The starting design was an antibody Fv directed at a T9SS type A sorting domain-containing protein from Flavobacterium.

Target sequence: AIASDVQLEVVNVFEALAYPNPFAENFKLDVKTNSEANIQVRVYDMIGKLVEDKMINASDIQNFELGNQYPSGVYNVIVSQESNTKTLRVIKR

Starting design: VH: QVQLQQPGAEVVKPGASVRLSCKASGYTFTFSAINWVKQRPGQGLEWIGNIFPYKGTTNHNEKFKSKATLTADTSSSTAYMQLSSLTSDDSAVYYCARGTVNEFGMDYWGQGTTLTVSS VL: DVQMTQSPASLSVSVGETVTITCRASENIDIMLAWYQQKQGKSPQLLVYAVSELEAGVPSRFSGSGSGTQYSLKINSLQSEDFGSYYCQHNEQARITFGSGTKLEIK

Structure prediction before any mutation:
């Protein structure tokens, strides 16, 4: 094991952003992570119905677009990698 | 720990311009917007505009579109607001505040810069 | 621009009372509503985002509710540290508007 301050600073950096928000046609995800594991993206509407479920290579996430044919409304976007999870709320116009 | 650092005070003369700074630390600067908020003494909060440093996209309250220019330097994690053609009406406290498009709120605030426009 | 009408403009209340502050938007703002507390001489602090989500560290006596154009912040069992000004906010990427504020004074 490496006994240095660097290990303390590598505490699971997992950040995600969905943009634009609100969106008219589609939105993209930007994810900052220190892991190369696949990223799962699940999208639920506000009554809890799963509307999208994708497993994406971490290197491909920046090219991924979602939401194009969603009905207008509010959605929860759950972005997961290993044990890290981030929930993002987006609004389709 | 997220911090937004602002100078405490600026004193300038009418007709001049000033550039206010907001140095961010403790998070990935490009993953959040920086908002600017004006508060005159004894008055409420007024949104001026924001910048998304990732793409440099700015949005303004129409009232401030010609008054305020918003920029960011990602290499120093610093947002700037330039206020032009200053008058006494510009004397106020100016806050910067972090928010993301996905949170619908401004979760961390600077301590504010008190701008005094005085002869 | 969305107009945010906040009421009351001020009120004086005793510790232990329950207070409700309301905010009306000029159009449907969905879940894009936040509440802030500002104590005298200090920066605003986020209390509630997305209508009803409490920011970390905010006491459970605070709660937000509402939908469409009508929103409320409720403070149960008011404490002396709760005095100050409260602002609602419509928070959208290109359009952000604060309410006019409510000054809460403790008797």
């Amino acid at each position: 094991a490496i006994a240095s301050d660097v290990q303390l600073e590598v505490v699971n950096v997992f950040e995600a952003l969905a943009y634009p928000n609100p969106f008219a046609e589609n939105f993209k995800l930007d994810v900052k992570t220190n892991s190369e594991a696949n990223i799962q993206v699940r999208v639920y509407d506000m009554i809890g119905k799963l509307v999208e479920d994708k497993m994406i290579n971490a290197s491909d996430i920046q090219n991924f677009e979602l939401g194009n044919q969603y009905p207008s409304g509010v959605y929860n976007v759950i972005v997961s990698q290993e044990s890290n999870t981030k929930t993002l709320r987006v609004i389709k116009r | 720990q997220v911090q937004l650092q602002q100078p405490g005070a600026e004193v300038v003369k009418p007709g001049a311009s000033v550039r206010l700074s907001c140095k961010a630390s403790g998070y990935t600067f490009t993953f959040s917007a920086i908002n600017w908020v004006k508060q005159r003494p004894g008055q409420g909060l007024e949104w001026i505009g924001n910048i998304f440093p990732y793409k440099g996209t700015t949005n303004h309250n129409e009232k401030f579109k010609s008054k305020a220019t918003l920029t960011a330097d990602t290499s120093s994690s610093t947002a700037y607001m330039q206020l032009s053609s200053l008058t006494s009406d510009d004397s106020a406290v100016y806050y910067c505040a972090r928010g993301t498009v996905n949170e619908f709120g401004m979760d961390y605030w600077g301590q504010g810069t008190t701008l005094t426009v005085s002869s | 621009d969305v107009q945010m009408t906040q009421s009351p403009a001020s009120l004086s209340v005793s510790v232990g009372e329950t207070v409700t502050i309301t905010c009306r938007a000029s159009e449907n703002i969905d879940i894009m509503l936040a509440w802030y507390q500002q104590k005298q001489g200090k920066s605003p602090q986020l209390l509630v985002y997305a209508v009803s989500e409490l920011e970390a560290g905010v006491p459970s006596r605070f709660s937000g509710s509402g939908s469409g154009t009508q929103y409320s912040l409720k403070i149960n069992s008011l404490q002396s540290e709760d005095f100050g000004s409260y602002y609602c906010q419509h928070n959208e990427q290109a359009r952000i508007t604060f309410g006019s504020g409510t000054k809460l004074e403790i008797k």

Numbering runs sequentially along each chain. Binder residues are marked HC (heavy chain) or LC (light chain), and unmarked residues are the target's. All structures and outcomes here were computed, with a model standing in for any assay.

The Fv sat across several strands and a loop. HC Phe31 lay over Glu15, Ala16, Leu17, Asp30 and Lys32, with HC Tyr54 beside Asp30. The third HC loop reached Ala18, Asn21, Leu88, Arg89 and Ile91, while the LC met Pro22 and Val74 and formed salt bridges to Arg89 and Arg93.

The first round tried LC Glu53→Asp, where the glutamate lay against Arg89 and paired with its charge. Predicted binding rose, making this the working design. Aspartate kept the salt bridge without the packing, and its shorter side chain may have been less costly to hold still.

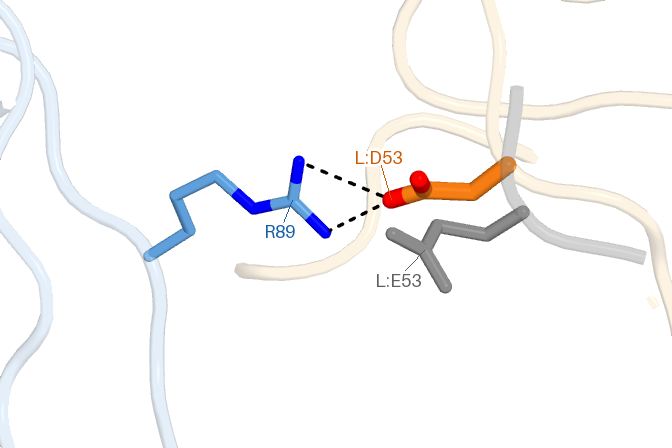
LC Glu53→Asp beside Arg89, with the old side chain gray, the new one orange and the target blue. The close-ups each come from a single predicted structure, whose polar contacts are dashed; only those that persist from model to model count as bonds in the text.

Round two combined HC Phe31→Trp, HC Ala33→Leu and HC Thr100→Lys. Only the phenylalanine had steady contacts, spanning Glu15 to Leu17 and Asp30 to Lys32. The variant was predicted to be strongly affinity-enhancing and became the working design. Tryptophan covered the same six residues, plausibly more fully with its larger ring. The other two stayed off the target, though their share of the gain is unknown.

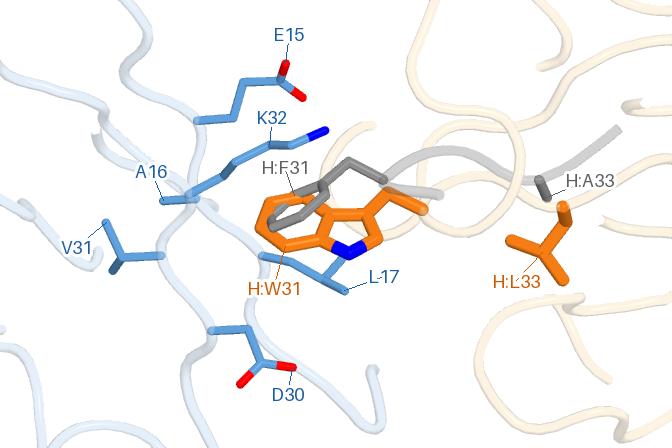
HC Phe31→Trp and HC Ala33→Leu, with Glu15 to Leu17 and Asp30 to Lys32.

Round three made HC Phe104→Met, replacing a ring that rested on Asn21 and Ile91. Modelled affinity fell sharply. Methionine touched Asn21 and Pro22 but left Ile91, and LC Ile31 lost Arg89. A flexible chain probably filled this space less well than a flat ring.

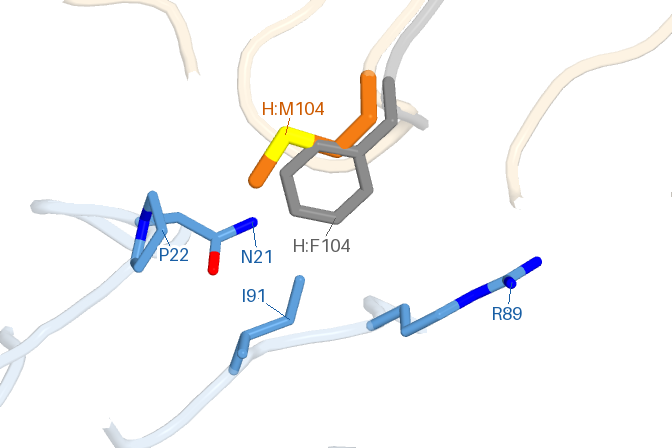
HC Phe104→Met among Asn21, Pro22, Arg89 and Ile91.

Round four joined HC Trp31→Phe, on the six-residue patch, with HC Met106→Phe, off the target, and LC Met32→Leu, against Ile91. The computed outcome was a loss relative to the working design. The patch stayed covered and the leucine added Pro22, but HC Tyr54 lost Leu17, Tyr19 and its hydrogen bond to Asp30, which may have outweighed the new contacts.

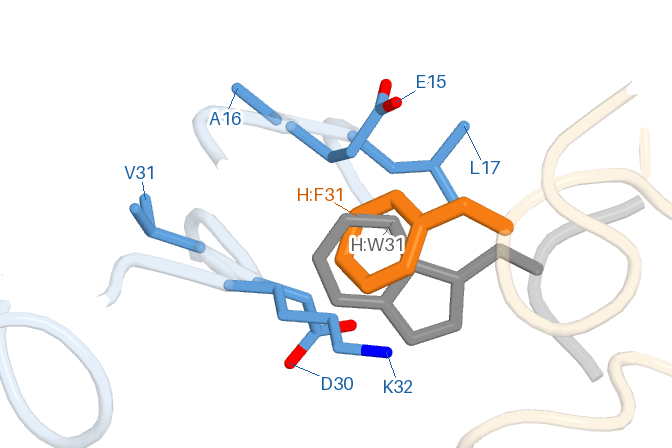
HC Trp31→Phe over Glu15 to Leu17 and Asp30 to Lys32.

Round five brought HC Tyr54→Glu, HC Val101→Thr and HC Asn102→Ser. The tyrosine had touched Leu17, Tyr19 and Asp30, the valine Leu17 and Asn21, and the asparagine Leu88 and the backbone of Ala18 and Arg89. Predicted binding dropped steeply. All three positions lost their hydrogen bonds. Serine was probably too short to reach the backbone, and glutamate, which made no steady contact, may have been repelled by Asp30.

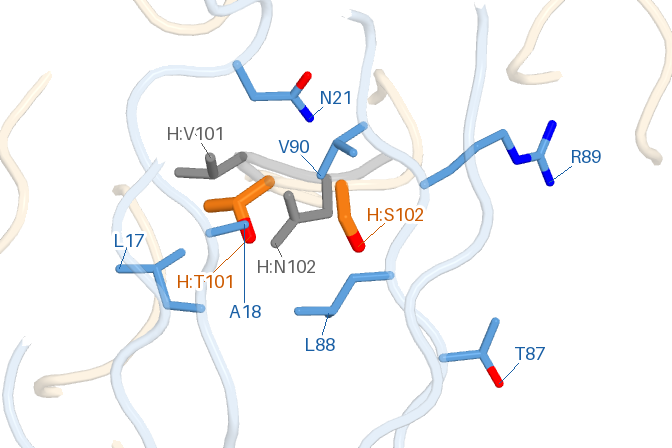
HC Asn102→Ser and HC Val101→Thr near Leu17, Ala18, Asn21, Leu88 and Arg89.

Round six tried HC Trp31→Phe with LC Val51→Thr, which lay off the target, and LC Glu92→Asp, where the glutamate touched Pro22 and paired with Arg93. The model rated this strongly affinity-reducing. Phenylalanine gave up Val31 and Lys32, while aspartate only grazed Pro22 and lost the salt bridge. Both may have lacked reach.

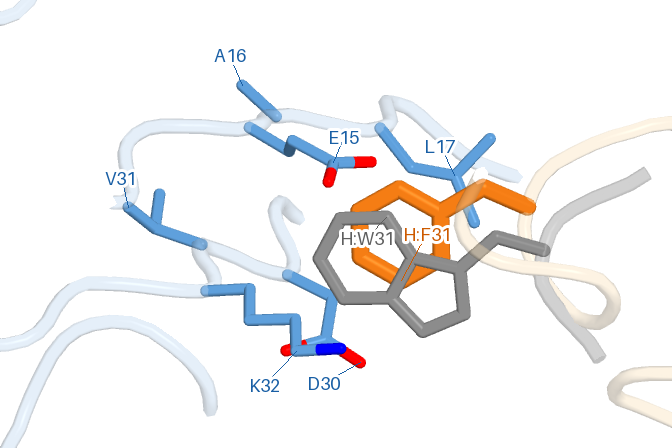
HC Trp31→Phe facing Glu15 to Leu17 and Asp30 to Lys32.

Round seven made HC Val101→Gln, HC Phe104→Asn and LC Ala50→Tyr. The two HC residues had held Leu17, Asn21 and Ile91, and the alanine had brushed Arg89. Expected affinity fell a long way. The tyrosine gained Arg89 and Ile91 and the glutamine bonded to the Ala16 backbone, but the asparagine found no steady partner. Polar replacements likely suited these partly nonpolar sites poorly.

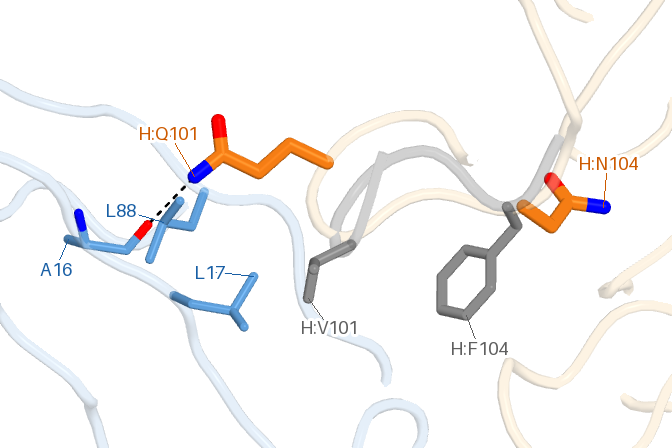
HC Val101→Gln and HC Phe104→Asn near Ala16, Leu17 and Leu88, with the old binder laid onto the new pose.

Round eight combined HC Trp31→Phe on its patch, LC Asp53→Glu at the Arg89 salt bridge, and LC Asn91→Gly away from the target. The predicted result was a loss. The patch contacts survived, but the salt bridge and the HC Tyr54 bond to Asp30 did not, and either could have contributed.

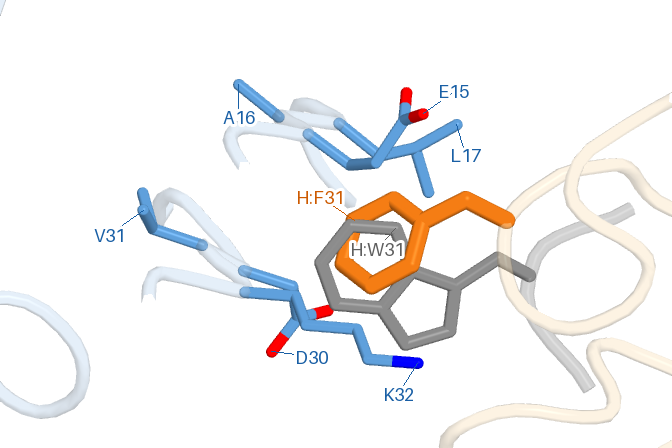
HC Trp31→Phe against Glu15 to Leu17 and Asp30 to Lys32.

Round nine tested LC Ile31→Leu, where isoleucine nestled against Val74, Arg89 and Ile91. Computed binding dropped. Leucine left all three and touched Met46 instead. Since the two side chains are isomers, the position of the branch seems to have mattered.

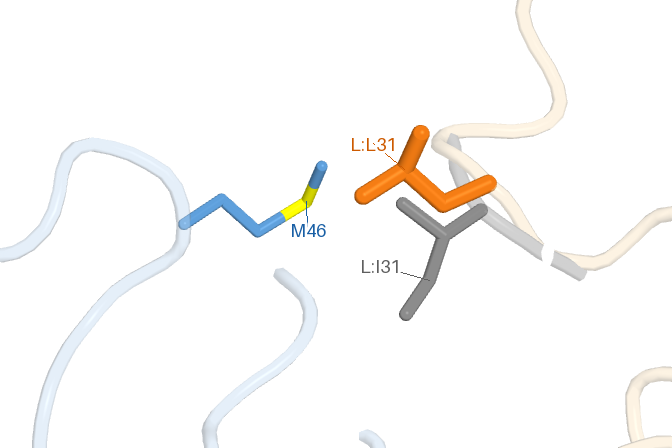
LC Ile31→Leu near Met46, with the old binder laid onto the new pose.

Round ten made HC Tyr54→Leu, HC Val101→Ser and LC Asp53→Ser, at residues that held Leu17, Tyr19, Asn21, Asp30 and Arg89 between them. This was a strongly affinity-reducing change in the prediction. Leucine touched only Asp30, with no hydroxyl to offer it. The HC serine scarcely met Leu17 and the LC serine could form no salt bridge, so the cost was probably shared.

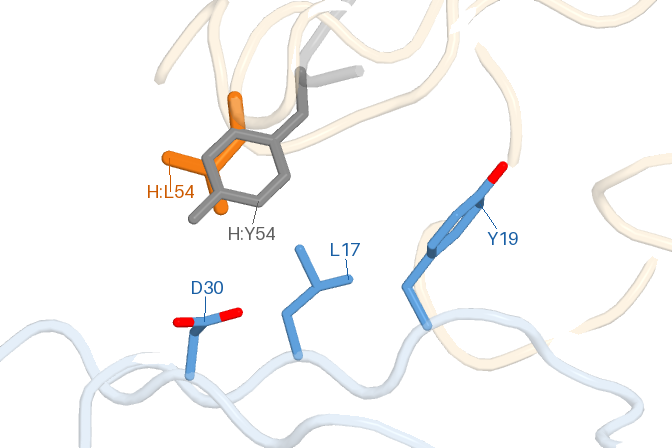
HC Tyr54→Leu beside Leu17, Tyr19 and Asp30.

Round eleven tried HC Trp31→Lys on the patch, HC Lys55→Met beside Tyr19, and LC Glu92→Tyr beside Pro22 and Arg93. Modelled affinity fell greatly. No reliable pose emerged, so contacts cannot explain the result, although the edits removed both a broad ring and a charge partner.

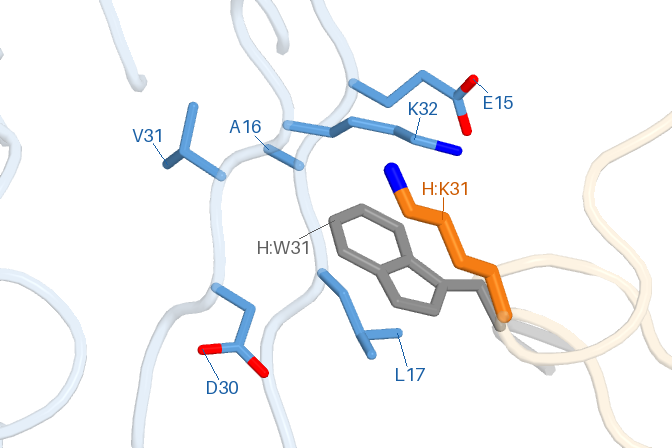
HC Trp31→Lys with Glu15 to Leu17 and Asp30 to Lys32, the variant laid onto the earlier pose.

Round twelve made HC Val101→Tyr, HC Phe104→Ile and LC Ile31→Trp, where the old residues touched Leu17, Asn21, Val74, Arg89 and Ile91. The computed outcome was a large loss. The model again could not place the binder with confidence, so crowding by the two new rings is only a guess.

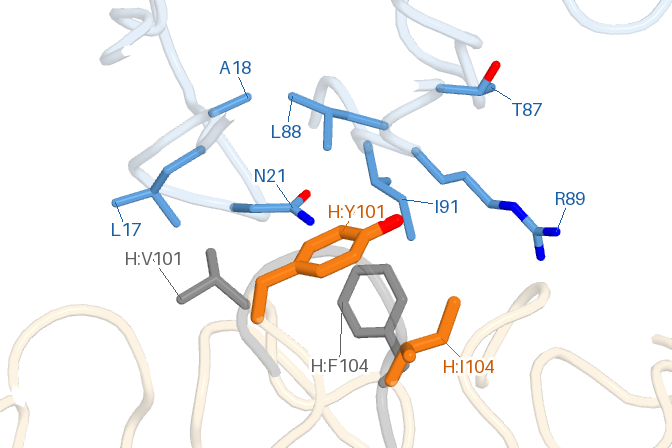
HC Val101→Tyr and HC Phe104→Ile near Leu17, Asn21 and Ile91, the variant laid onto the earlier pose.

Round thirteen combined HC Trp31→Tyr on the patch, HC Asn102→Ser at the backbone bonds to Ala18 and Arg89, and HC Phe104→Tyr against Asn21 and Ile91. Predicted binding dropped heavily. The pose was too uncertain to show why.

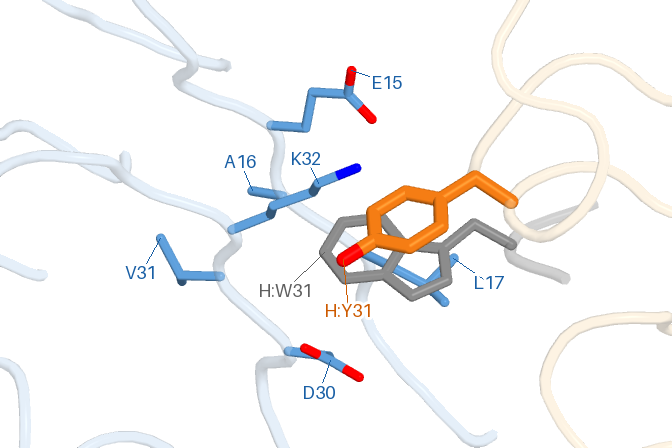
HC Trp31→Tyr with Glu15 to Leu17 and Asp30 to Lys32.

Round fourteen tested HC Trp31→Tyr alone on the same patch. The variant was modelled as strongly affinity-reducing. Tyrosine added hydrogen bonds to Asp30 and the Lys32 backbone but lost Val31, while HC Val101 and HC Asn102 lost their bonds to Asn21 and Arg89. New hydrogen bonds apparently could not replace the fit of the larger ring.

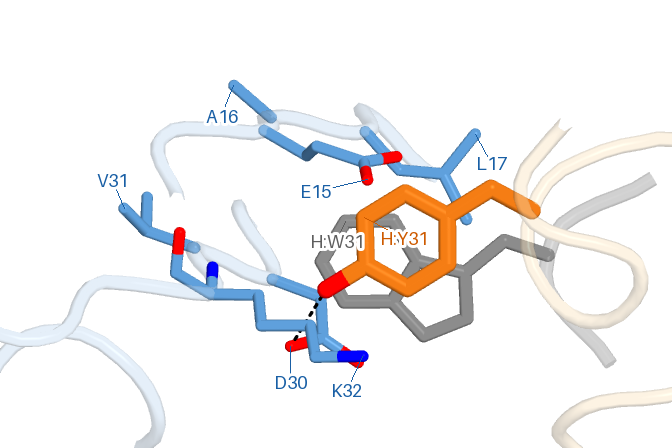
HC Trp31→Tyr over Glu15 to Leu17 and Asp30 to Lys32.

Round fifteen made HC Lys100→Pro, LC Glu55→Phe and LC Ile96→Ser, none at a position in steady contact with the target. Expected affinity rose greatly, and this became the working design. The new residues stayed off the target too, but HC Phe52 now rested on Leu17 and Tyr19. That contact had also appeared in weaker variants, so it explains little. Proline may have stiffened its loop, though no edit can be credited individually.

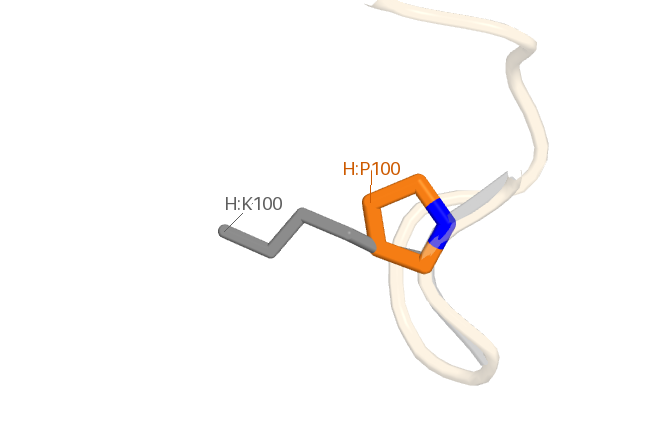
HC Lys100→Pro, with no target residue close enough to draw.

Round sixteen tried HC Phe52→His, HC Tyr54→Phe and LC Glu92→Asp. Both HC rings lay on Leu17 and Tyr19, the tyrosine also bonded to Asp30, and the glutamate touched Pro22. The predicted outcome was a heavy loss. Aspartate kept Pro22, but neither new ring held the target, suggesting that this site needed the nonpolar ring, the hydroxyl or both.

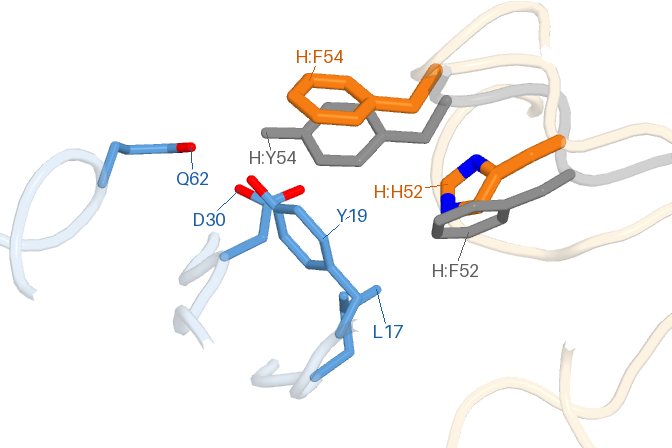
HC Tyr54→Phe and HC Phe52→His near Leu17, Tyr19, Asp30 and Gln62.

Round seventeen made LC Arg95→Lys, where the arginine sat near the like charge of Arg93. Computed binding stayed about level, and the working design was kept. Lysine made no steady contact, so any repulsion it relieved was probably minor.

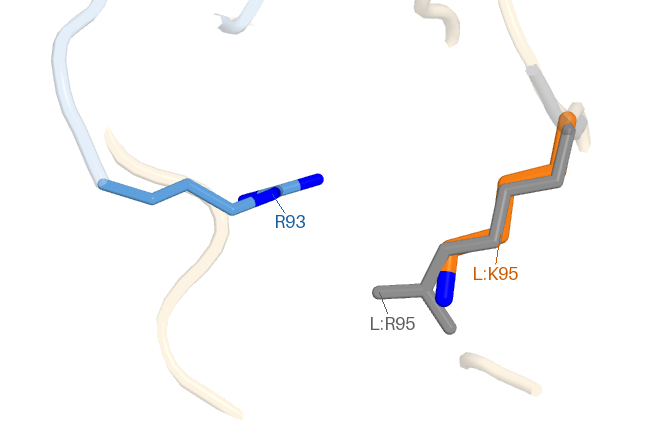
LC Arg95→Lys near Arg93.

Round eighteen joined HC Trp31→Phe on the patch, LC Asp53→Glu at Arg89, and LC Gln93→Tyr, where glutamine touched Pro20 and bonded twice to the Asn21 backbone. The model judged this strongly affinity-reducing. The patch and salt bridge persisted, while tyrosine gained Tyr19 but kept only the backbone-to-backbone bond. The lost side-chain bond and the reversal of two earlier edits may each have contributed.

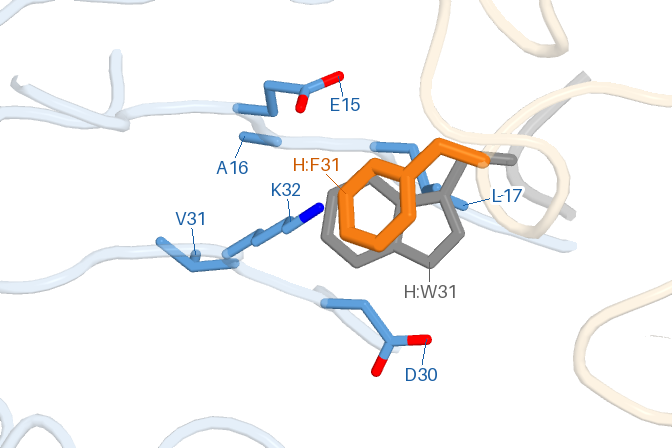
HC Trp31→Phe beside Glu15 to Leu17 and Asp30 to Lys32.

The best design overall came from round fifteen and carried HC Trp31, HC Leu33, HC Pro100, LC Asp53, LC Phe55 and LC Ser96. Its interface was confidently modelled, and it was predicted to bind far better than the start.

Final design: VH: QVQLQQPGAEVVKPGASVRLSCKASGYTFTWSLINWVKQRPGQGLEWIGNIFPYKGTTNHNEKFKSKATLTADTSSSTAYMQLSSLTSDDSAVYYCARGPVNEFGMDYWGQGTTLTVSS VL: DVQMTQSPASLSVSVGETVTITCRASENIDIMLAWYQQKQGKSPQLLVYAVSDLFAGVPSRFSGSGSGTQYSLKINSLQSEDFGSYYCQHNEQARSTFGSGTKLEIK

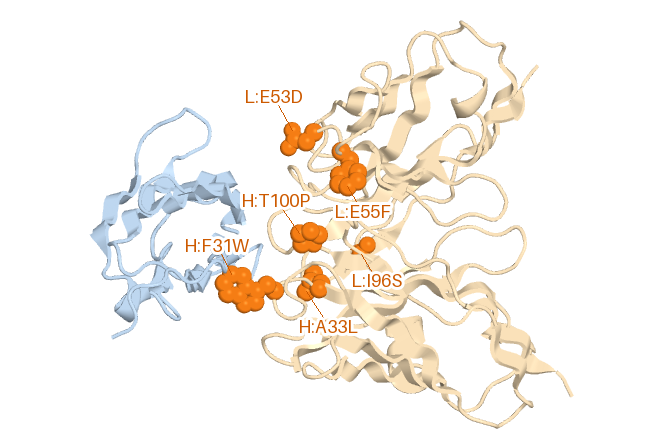
The final complex, with the target pale blue, the binder pale orange and the changed side chains as orange spheres.

For this target, the predictions favor tryptophan at HC 31 across the strands bearing Leu17 and Asp30, phenylalanine at HC 104 against Asn21 and Ile91, isoleucine at LC 31 by Val74, and a short acid at LC 53 for Arg89. Each has support from a single edit. Grouped edits suggest keeping the rings of HC Phe52 and HC Tyr54 on Leu17 and Tyr19, the compact HC Val101, and the amides of HC Asn102 and LC Gln93 for bonding to exposed target backbone. Residues off the interface also deserve attention. The predictions argue against shrinking the aromatic anchors, trading nonpolar packing for polar groups, or shortening side chains that reach the target's backbone.